Scientist: The target is a DUF4286 domain-containing protein from Methylomonas, with this sequence: MKPLEPKIYILKVFFKQSDFLQVKRLCSDLGIMPENTNEIGEDDWGHRGYLELWFQEVTDKSITLHIQKQRNKTAKKYMENLQQFFDDLYSLEYVEYLVYLD

The starting antibody Fv, with heavy chain (HC) and light chain (LC) each numbered sequentially, is: VH: EVQLLESGGGLVQPGGSLRLSCAASGFTVSSYYMSWVRQAPGKGLEWVSAIKPGSSSTYYADSVKGRFTISRDNSKNTLYLQMNSLRAEDTAVYYCAKGKGSRGTLGFWGQGTLVTVSS VL: DIQMTQSPSSLSASVGDRVTITCRASQSIFFFLNWYQQKPGKAPKLLIYAAEKLESGVPSRFSGSGSGTDFTLTISSLQPEDFATYYCQQDLQFILTFGQGTKVEIK

Folding the sequences together gives this model.
Amino acid sequence: MKPLEPKIYILKVFFKQSDFLQVKRLCSDLGIMPENTNEIGEDDWGHRGYLELWFQEVTDKSITLHIQKQRNKTAKKYMENLQQFFDDLYSLEYVEYLVYLD
Amino acid sequence: EVQLLESGGGLVQPGGSLRLSCAASGFTVSSYYMSWVRQAPGKGLEWVSAIKPGSSSTYYADSVKGRFTISRDNSKNTLYLQMNSLRAEDTAVYYCAKGKGSRGTLGFWGQGTLVTVSS
Amino acid sequence: DIQMTQSPSSLSASVGDRVTITCRASQSIFFFLNWYQQKPGKAPKLLIYAAEKLESGVPSRFSGSGSGTDFTLTISSLQPEDFATYYCQQDLQFILTFGQGTKVEIK
């Protein structure tokens, strides 16, 4: 009944195997358009649909995602984009588990 | 139309083995999060195991890890649960459940199959 | 593991009552919270997913709210067919956990 409110979501994604190209692989597989395409790593960001994503705490086995609504986009479309993004993320075979961070 | 038909339950002695089957129709098993959930008589729901879509990644509750193995046969569109070293506390109705997608939002459930572990 | 704690464990109510069931997660789970209804001898049925979304075919008297650690299932006007056991469940992880259940009985 009450609509979900847009907010920043911070989650840590753990991978099955170590990989130095985790951000680049993740962006490619999830259709994220990164700002910097050379050596994508910590503090880089990207866009997908109504989502802005920041890549933090990048290690060889994990990455922290900060996800928020793009400016001037509707909360409804943001939530639809966000749910589809999580569905796609959870479908990646190299993703082992996820942890919510506040 | 989605259908899940569990089979293979029955009476087994402690230490024994059973293989549960879940024949699926109306969707492709390998495209969804698939799970086994059990319920002991008069008790609540207990998640047992799951397999991710498109991969061989499997997940288990601590209570069954090392004893149970989830698998699927894509040519038969069937999910399995191999249960070894069965114990009395494994007695339950075992449900096969289909995720709505790649997460454990269990949108469709079979009717369950009873496993009784008793001497 | 993420533990899910429901309150109350059981309640008695009359047809037409507003019923509220709460669920608390041991750590924040965003909106990855589902509600199920189970009647005796039947498989569970998904009611609410993503904390507040109604599954297709579920009556609008059912609603879900909350995010983070505290979640609520509300039945705005209890009907005879709503006497059942209700479970919350997190799906933030691939390893799932259910609450212990809340039995709703006739007063």

Colleague: All the structures and effects here come from computation, not from experiment.

Scientist: What happens in the first round, with HC Y59N and LC F30T, F31Y and D91L?

Colleague: Computed binding falls sharply. In the starting design, LC F30 and F31 in CDR-L1 cover a largely hydrophobic target patch, including Y9, M79, F86 and Y100. HC Y59 and LC D91 only graze the target. Losing a ring and adding a hydroxyl may spoil that packing, but the variant's pose is uncertain, and no single edit can be blamed.

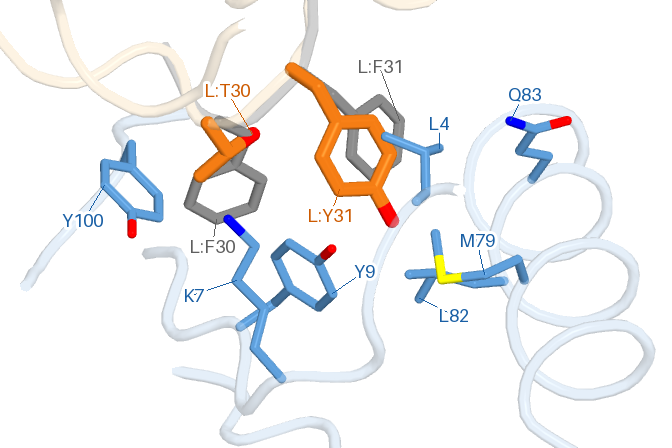
LC F31Y and F30T are laid onto the earlier pose near target Y9, M79 and Y100, with old side chains gray, new ones orange and target residues blue. Each close-up shows one of several predicted models, with close polar atoms joined by dashes; the text goes by what most predictions agree on, which may be fewer bonds.

Scientist: And HC Y59F with LC F31Y, F32R and F94Y?

Colleague: That set is expected to hurt badly. LC F32 lies against target F86 and Y90, and LC F94 in CDR-L3 against Y90 and E96. Arginine would bring a charge among these rings, and the tyrosines add polar tips. That is a plausible cost, though no reliable pose confirms it.

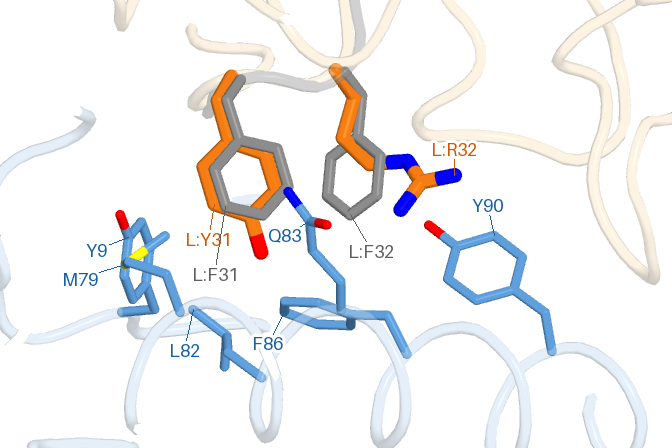
LC F31Y and F32R are overlaid on the earlier pose beside target M79, F86 and Y90.

Scientist: What about HC Y59G and LC S28G?

Colleague: Computed binding again drops a long way, leaving the pose in doubt. HC Y59 brushes target V95 and E96, while LC S28 rests on Y100. Such modest contacts hardly explain the loss, so perhaps glycine loosens the binding loops.

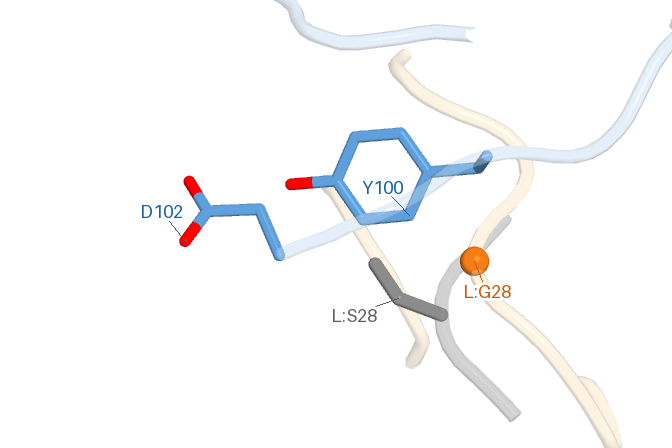
LC S28G is shown with target Y100 and D102.

Scientist: How does HC P53Q fare?

Colleague: Computed binding goes up, and this becomes the running best. The CDR-H2 proline only skims target S91, whereas glutamine hydrogen-bonds to its backbone, as proline cannot. That bond may outweigh what disappears: hydrogen bonds from HC K52 to target V95 and HC S57 to K16, and LC K53's contact with Q83.

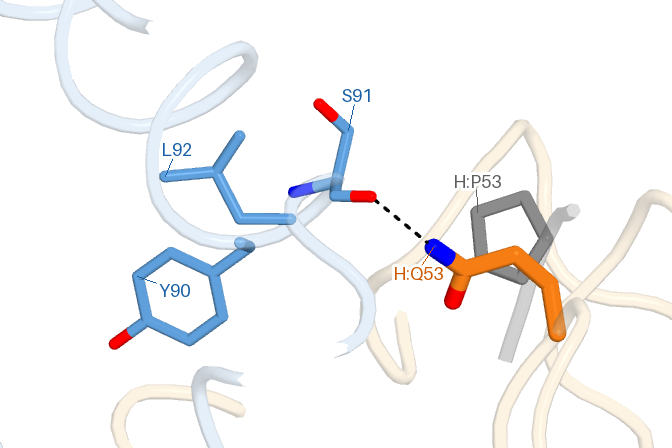
HC P53Q appears beside target Y90, S91 and L92.

Scientist: On that design, what do HC S57N and R103K do with LC F30W and F94W?

Colleague: They are expected to hurt. HC R103 in CDR-H3 forms a salt bridge with target D87 and lies against Y90, while HC S57 is only marginally in contact. Lysine keeps the charge but lacks arginine's flat end, and the tryptophans may crowd sites that suit phenylalanine. Without a dependable pose, both are guesses.

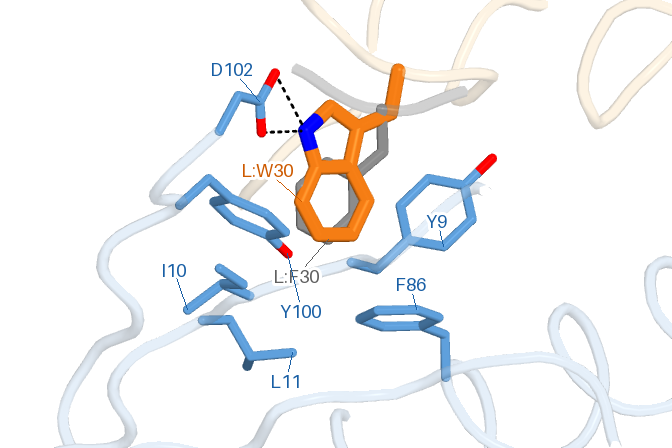
LC F30W is shown with target Y9, F86 and Y100.

Scientist: What comes of LC F31G and E52F?

Colleague: Computed binding goes down steeply, and the pose is unresolved. Glycine removes the ring that covers target M79, Q83 and F86. LC E52 in CDR-L2 has no stable contact in the running best, so I suspect the missing ring, though the edits aren't separated.

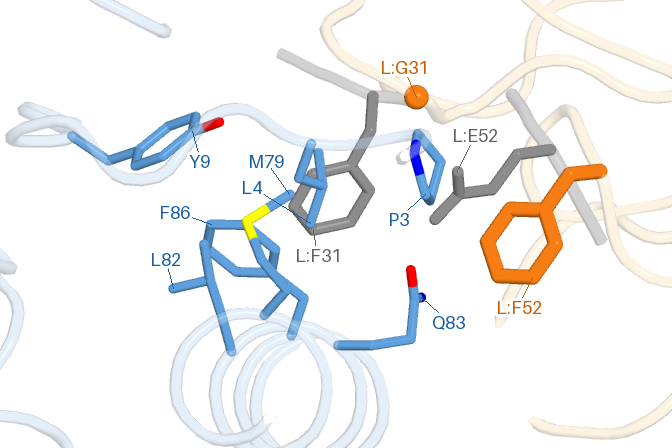
LC F31G and E52F are drawn near target L4, M79, Q83 and F86.

Scientist: And HC S102R by itself?

Colleague: It is expected to hurt a great deal. This CDR-H3 serine nestles against target Y90 and S91 and hydrogen-bonds to the S91 backbone. Arginine might look suited to the nearby target D87, but no trustworthy pose emerges. I infer that there is too little room for it.

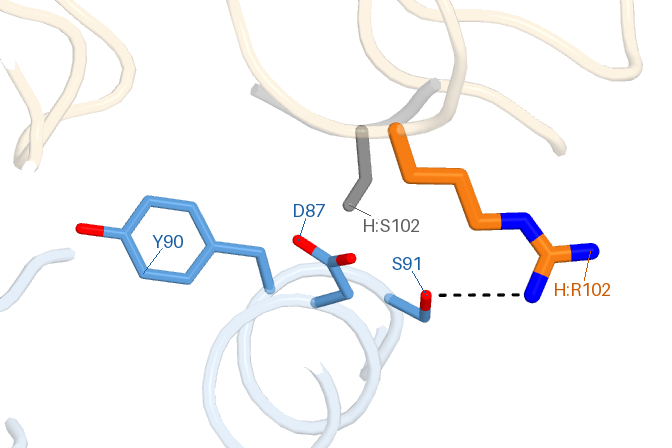
HC S102R is shown with target D87, Y90 and S91.

Scientist: What about LC S28I with L92I?

Colleague: The pair is expected to help, and both edits join the running best. LC I92 keeps the leucine's backbone hydrogen bond to target Y90 and its packing on Y100. LC I28 gives up serine's contact with Y100 and just grazes D102, while LC F30 loses touch with F86. These contacts don't explain the gain.

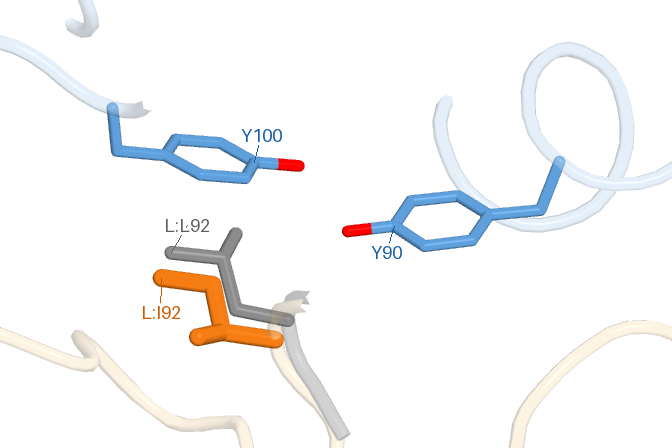
LC L92I sits beside target Y90 and Y100.

Scientist: Next, HC G54R and T105I?

Colleague: Computed binding rises, so both are carried forward. HC R54, like the glycine, only brushes target E93, and HC position 105 has no lasting contact either way. Nearby, HC S55 gains a hydrogen bond to the target E93 backbone and HC S56 one to K16, while HC Q53 loses its bond to S91. CDR-H2 may be settling differently, but neither edit can take the credit alone.

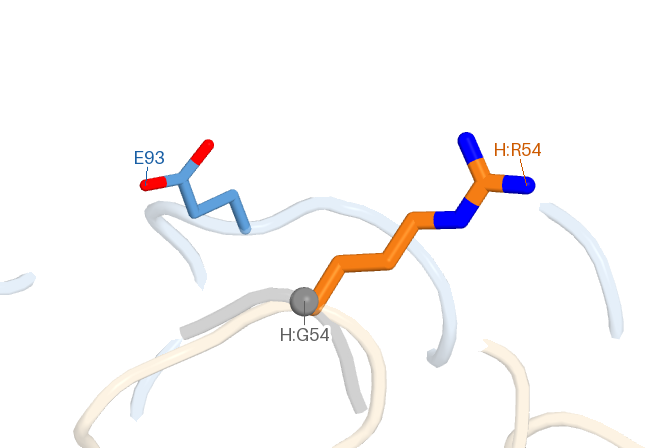
HC G54R is shown with target E93.

Scientist: How do LC F30Y and F94D turn out?

Colleague: Computed binding suffers a large fall. LC F30 packs against target Y9 and Y100, and LC F94 against Y90, E96 and Y97. Aspartate would remove a ring and place negative charge near E96, which seems more disruptive than tyrosine's added hydroxyl. The pose is too uncertain to check that.

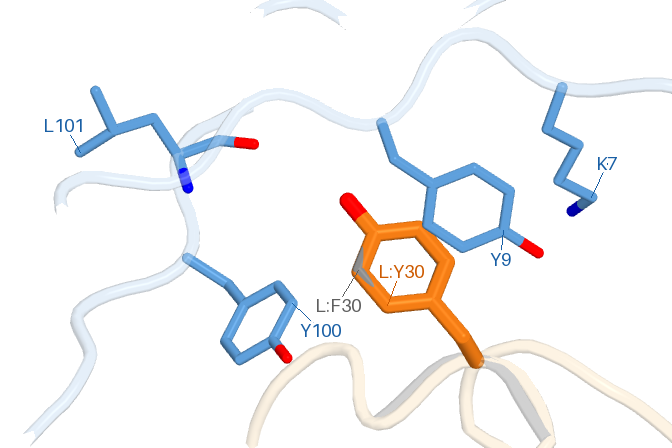
LC F30Y is placed on the earlier pose near target Y9 and Y100.

Scientist: And HC Y59V and R103N, together with LC I92Y and F94W?

Colleague: These are expected to hurt severely, with no clear pose. HC Y59 by now hydrogen-bonds to the target E96 backbone, which valine's side chain cannot do. Asparagine cannot replace HC R103's salt bridge to D87. Both LC edits also add bulk at residues touching target Y90, so several causes are possible.

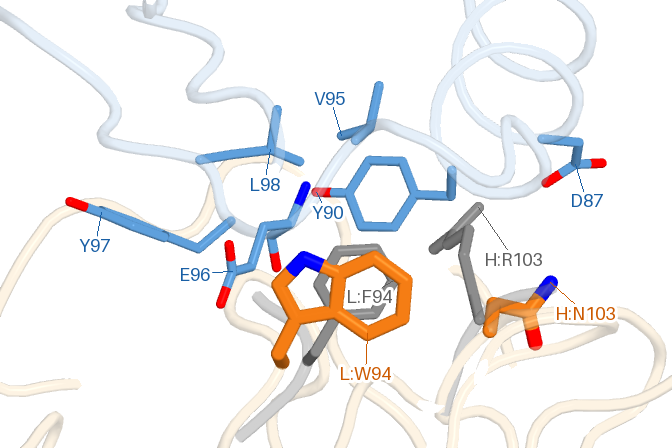
LC F94W and HC R103N are overlaid on the earlier pose with target D87, Y90, E96 and Y97.

Scientist: What of HC R54K and S56P with LC F30L and F94P?

Colleague: Down goes computed binding, by a wide margin. Proline removes the HC S56 hydroxyl, at a residue that bonds to target K16, and the LC edits remove the rings against Y9, Y100 and Y90. HC R54 has little contact to lose. The prolines might also bend their loops, but the pose is unreliable.

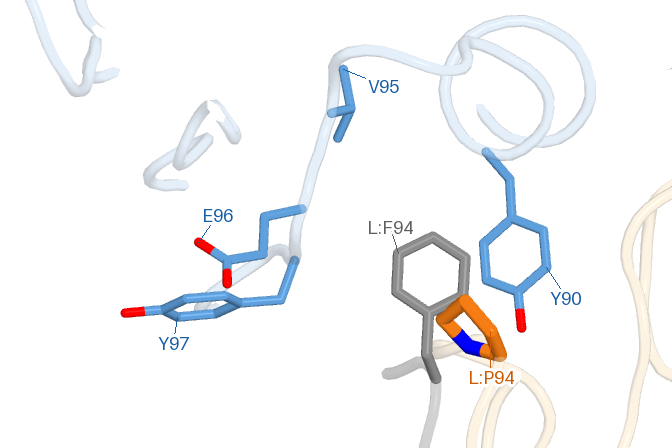
LC F94P is shown with target Y90, E96 and Y97.

Scientist: Then HC S55R and S102F, plus LC F32S and F94A?

Colleague: The combination is expected to hurt heavily. It strips two LC rings from target Y90 and puts a large one at HC 102, where serine bonds to the D87 backbone. It also replaces HC S55, which bonds to E93. Lost packing and crowding are both plausible, though the new arrangement is unknown.

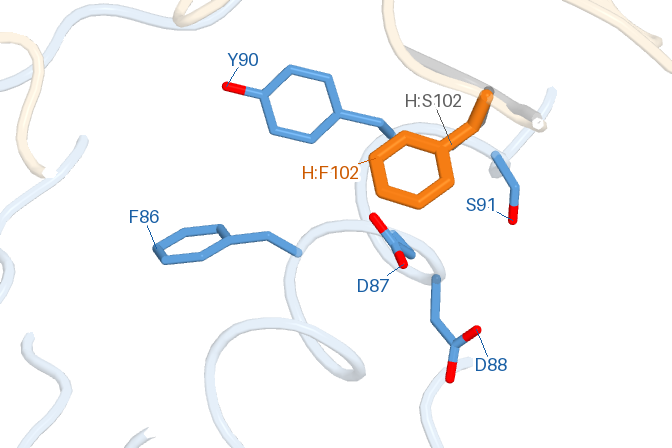
HC S102F is laid onto the earlier pose beside target D87, Y90 and S91.

Scientist: What do HC S56W and LC K53F do?

Colleague: Computed binding goes far down, without a convincing pose. HC S56 hydrogen-bonds to target K16, and LC K53 in CDR-L2 to Q83. Bulky aromatics probably suit these polar contacts poorly, although either edit could be responsible.

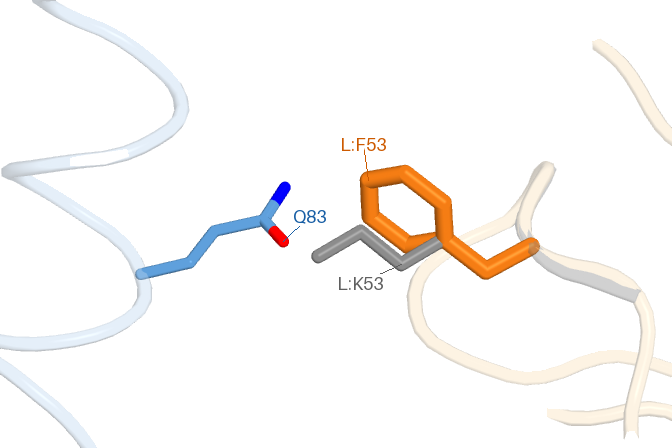
LC K53F is overlaid on the earlier pose next to target Q83.

Scientist: And HC V29F, S55A, S102A and G107D?

Colleague: Computed binding goes up, and all four enter the running best. HC A102 loses serine's bond to target D87 but still fits against Y90 and S91, suggesting that small size matters more than the hydroxyl. HC A55 loses its bond to E93, and HC S56 its side-chain bond to K16. In exchange, HC K52 regains the V95 backbone and packs on E93, and the HC Q53 backbone bonds to E93. HC positions 29 and 107 make no steady contact before or after, and the gain can't be assigned to one edit.

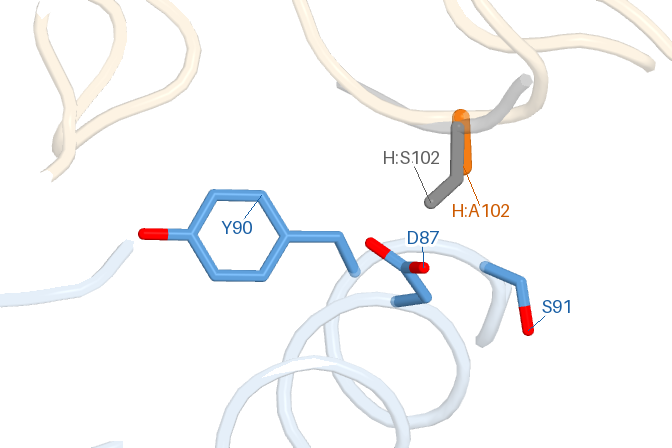
HC S102A is shown with target D87, Y90 and S91.

Scientist: Which design is best overall?

Colleague: This one, with a confidently modelled interface and computed binding far above the start. It carries HC V29F, P53Q, G54R, S55A, S102A, T105I and G107D, and LC S28I and L92I: VH: EVQLLESGGGLVQPGGSLRLSCAASGFTFSSYYMSWVRQAPGKGLEWVSAIKQRASSTYYADSVKGRFTISRDNSKNTLYLQMNSLRAEDTAVYYCAKGKGARGILDFWGQGTLVTVSS VL: DIQMTQSPSSLSASVGDRVTITCRASQIIFFFLNWYQQKPGKAPKLLIYAAEKLESGVPSRFSGSGSGTDFTLTISSLQPEDFATYYCQQDIQFILTFGQGTKVEIK

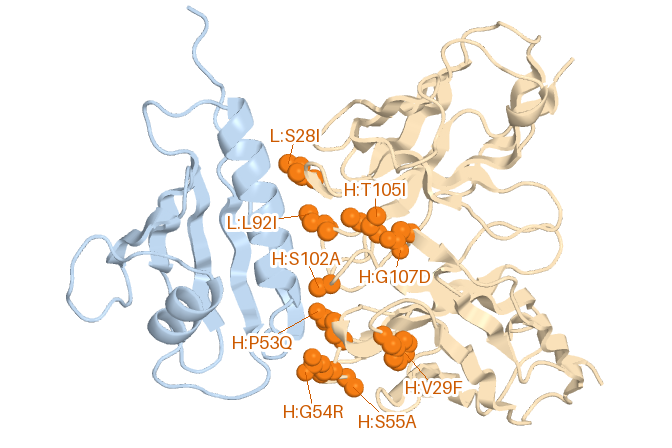
The final complex shows the target in pale blue, the binder in pale orange and side chains that differ from the start as orange spheres.

Scientist: So what does this target want from a binder?

Colleague: The predictions favor keeping phenylalanine at LC 30, 31, 32 and 94, covering target Y9, M79, F86, Y90 and Y100. Target Y90 is central, also meeting LC I92 and HC K52, A102 and R103. They favor a small residue at HC 102 and arginine at HC 103 to pair with D87.

Around that core, they favor hydrogen bonding. HC K52 reaches the backbone of target Y90, L92 and V95, while HC Q53, R54 and S56 engage E93. HC Y59 bonds to E96, LC Q93 to L98, and LC K53 to Q83.

The predictions argue against bulk at HC 102, most directly arginine. They also discourage replacing the four phenylalanines, even with other aromatics, or changing HC S56, Y59, R103 or LC K53. Those warnings rest on combined edits with uncertain poses, so they are less firm for any one position.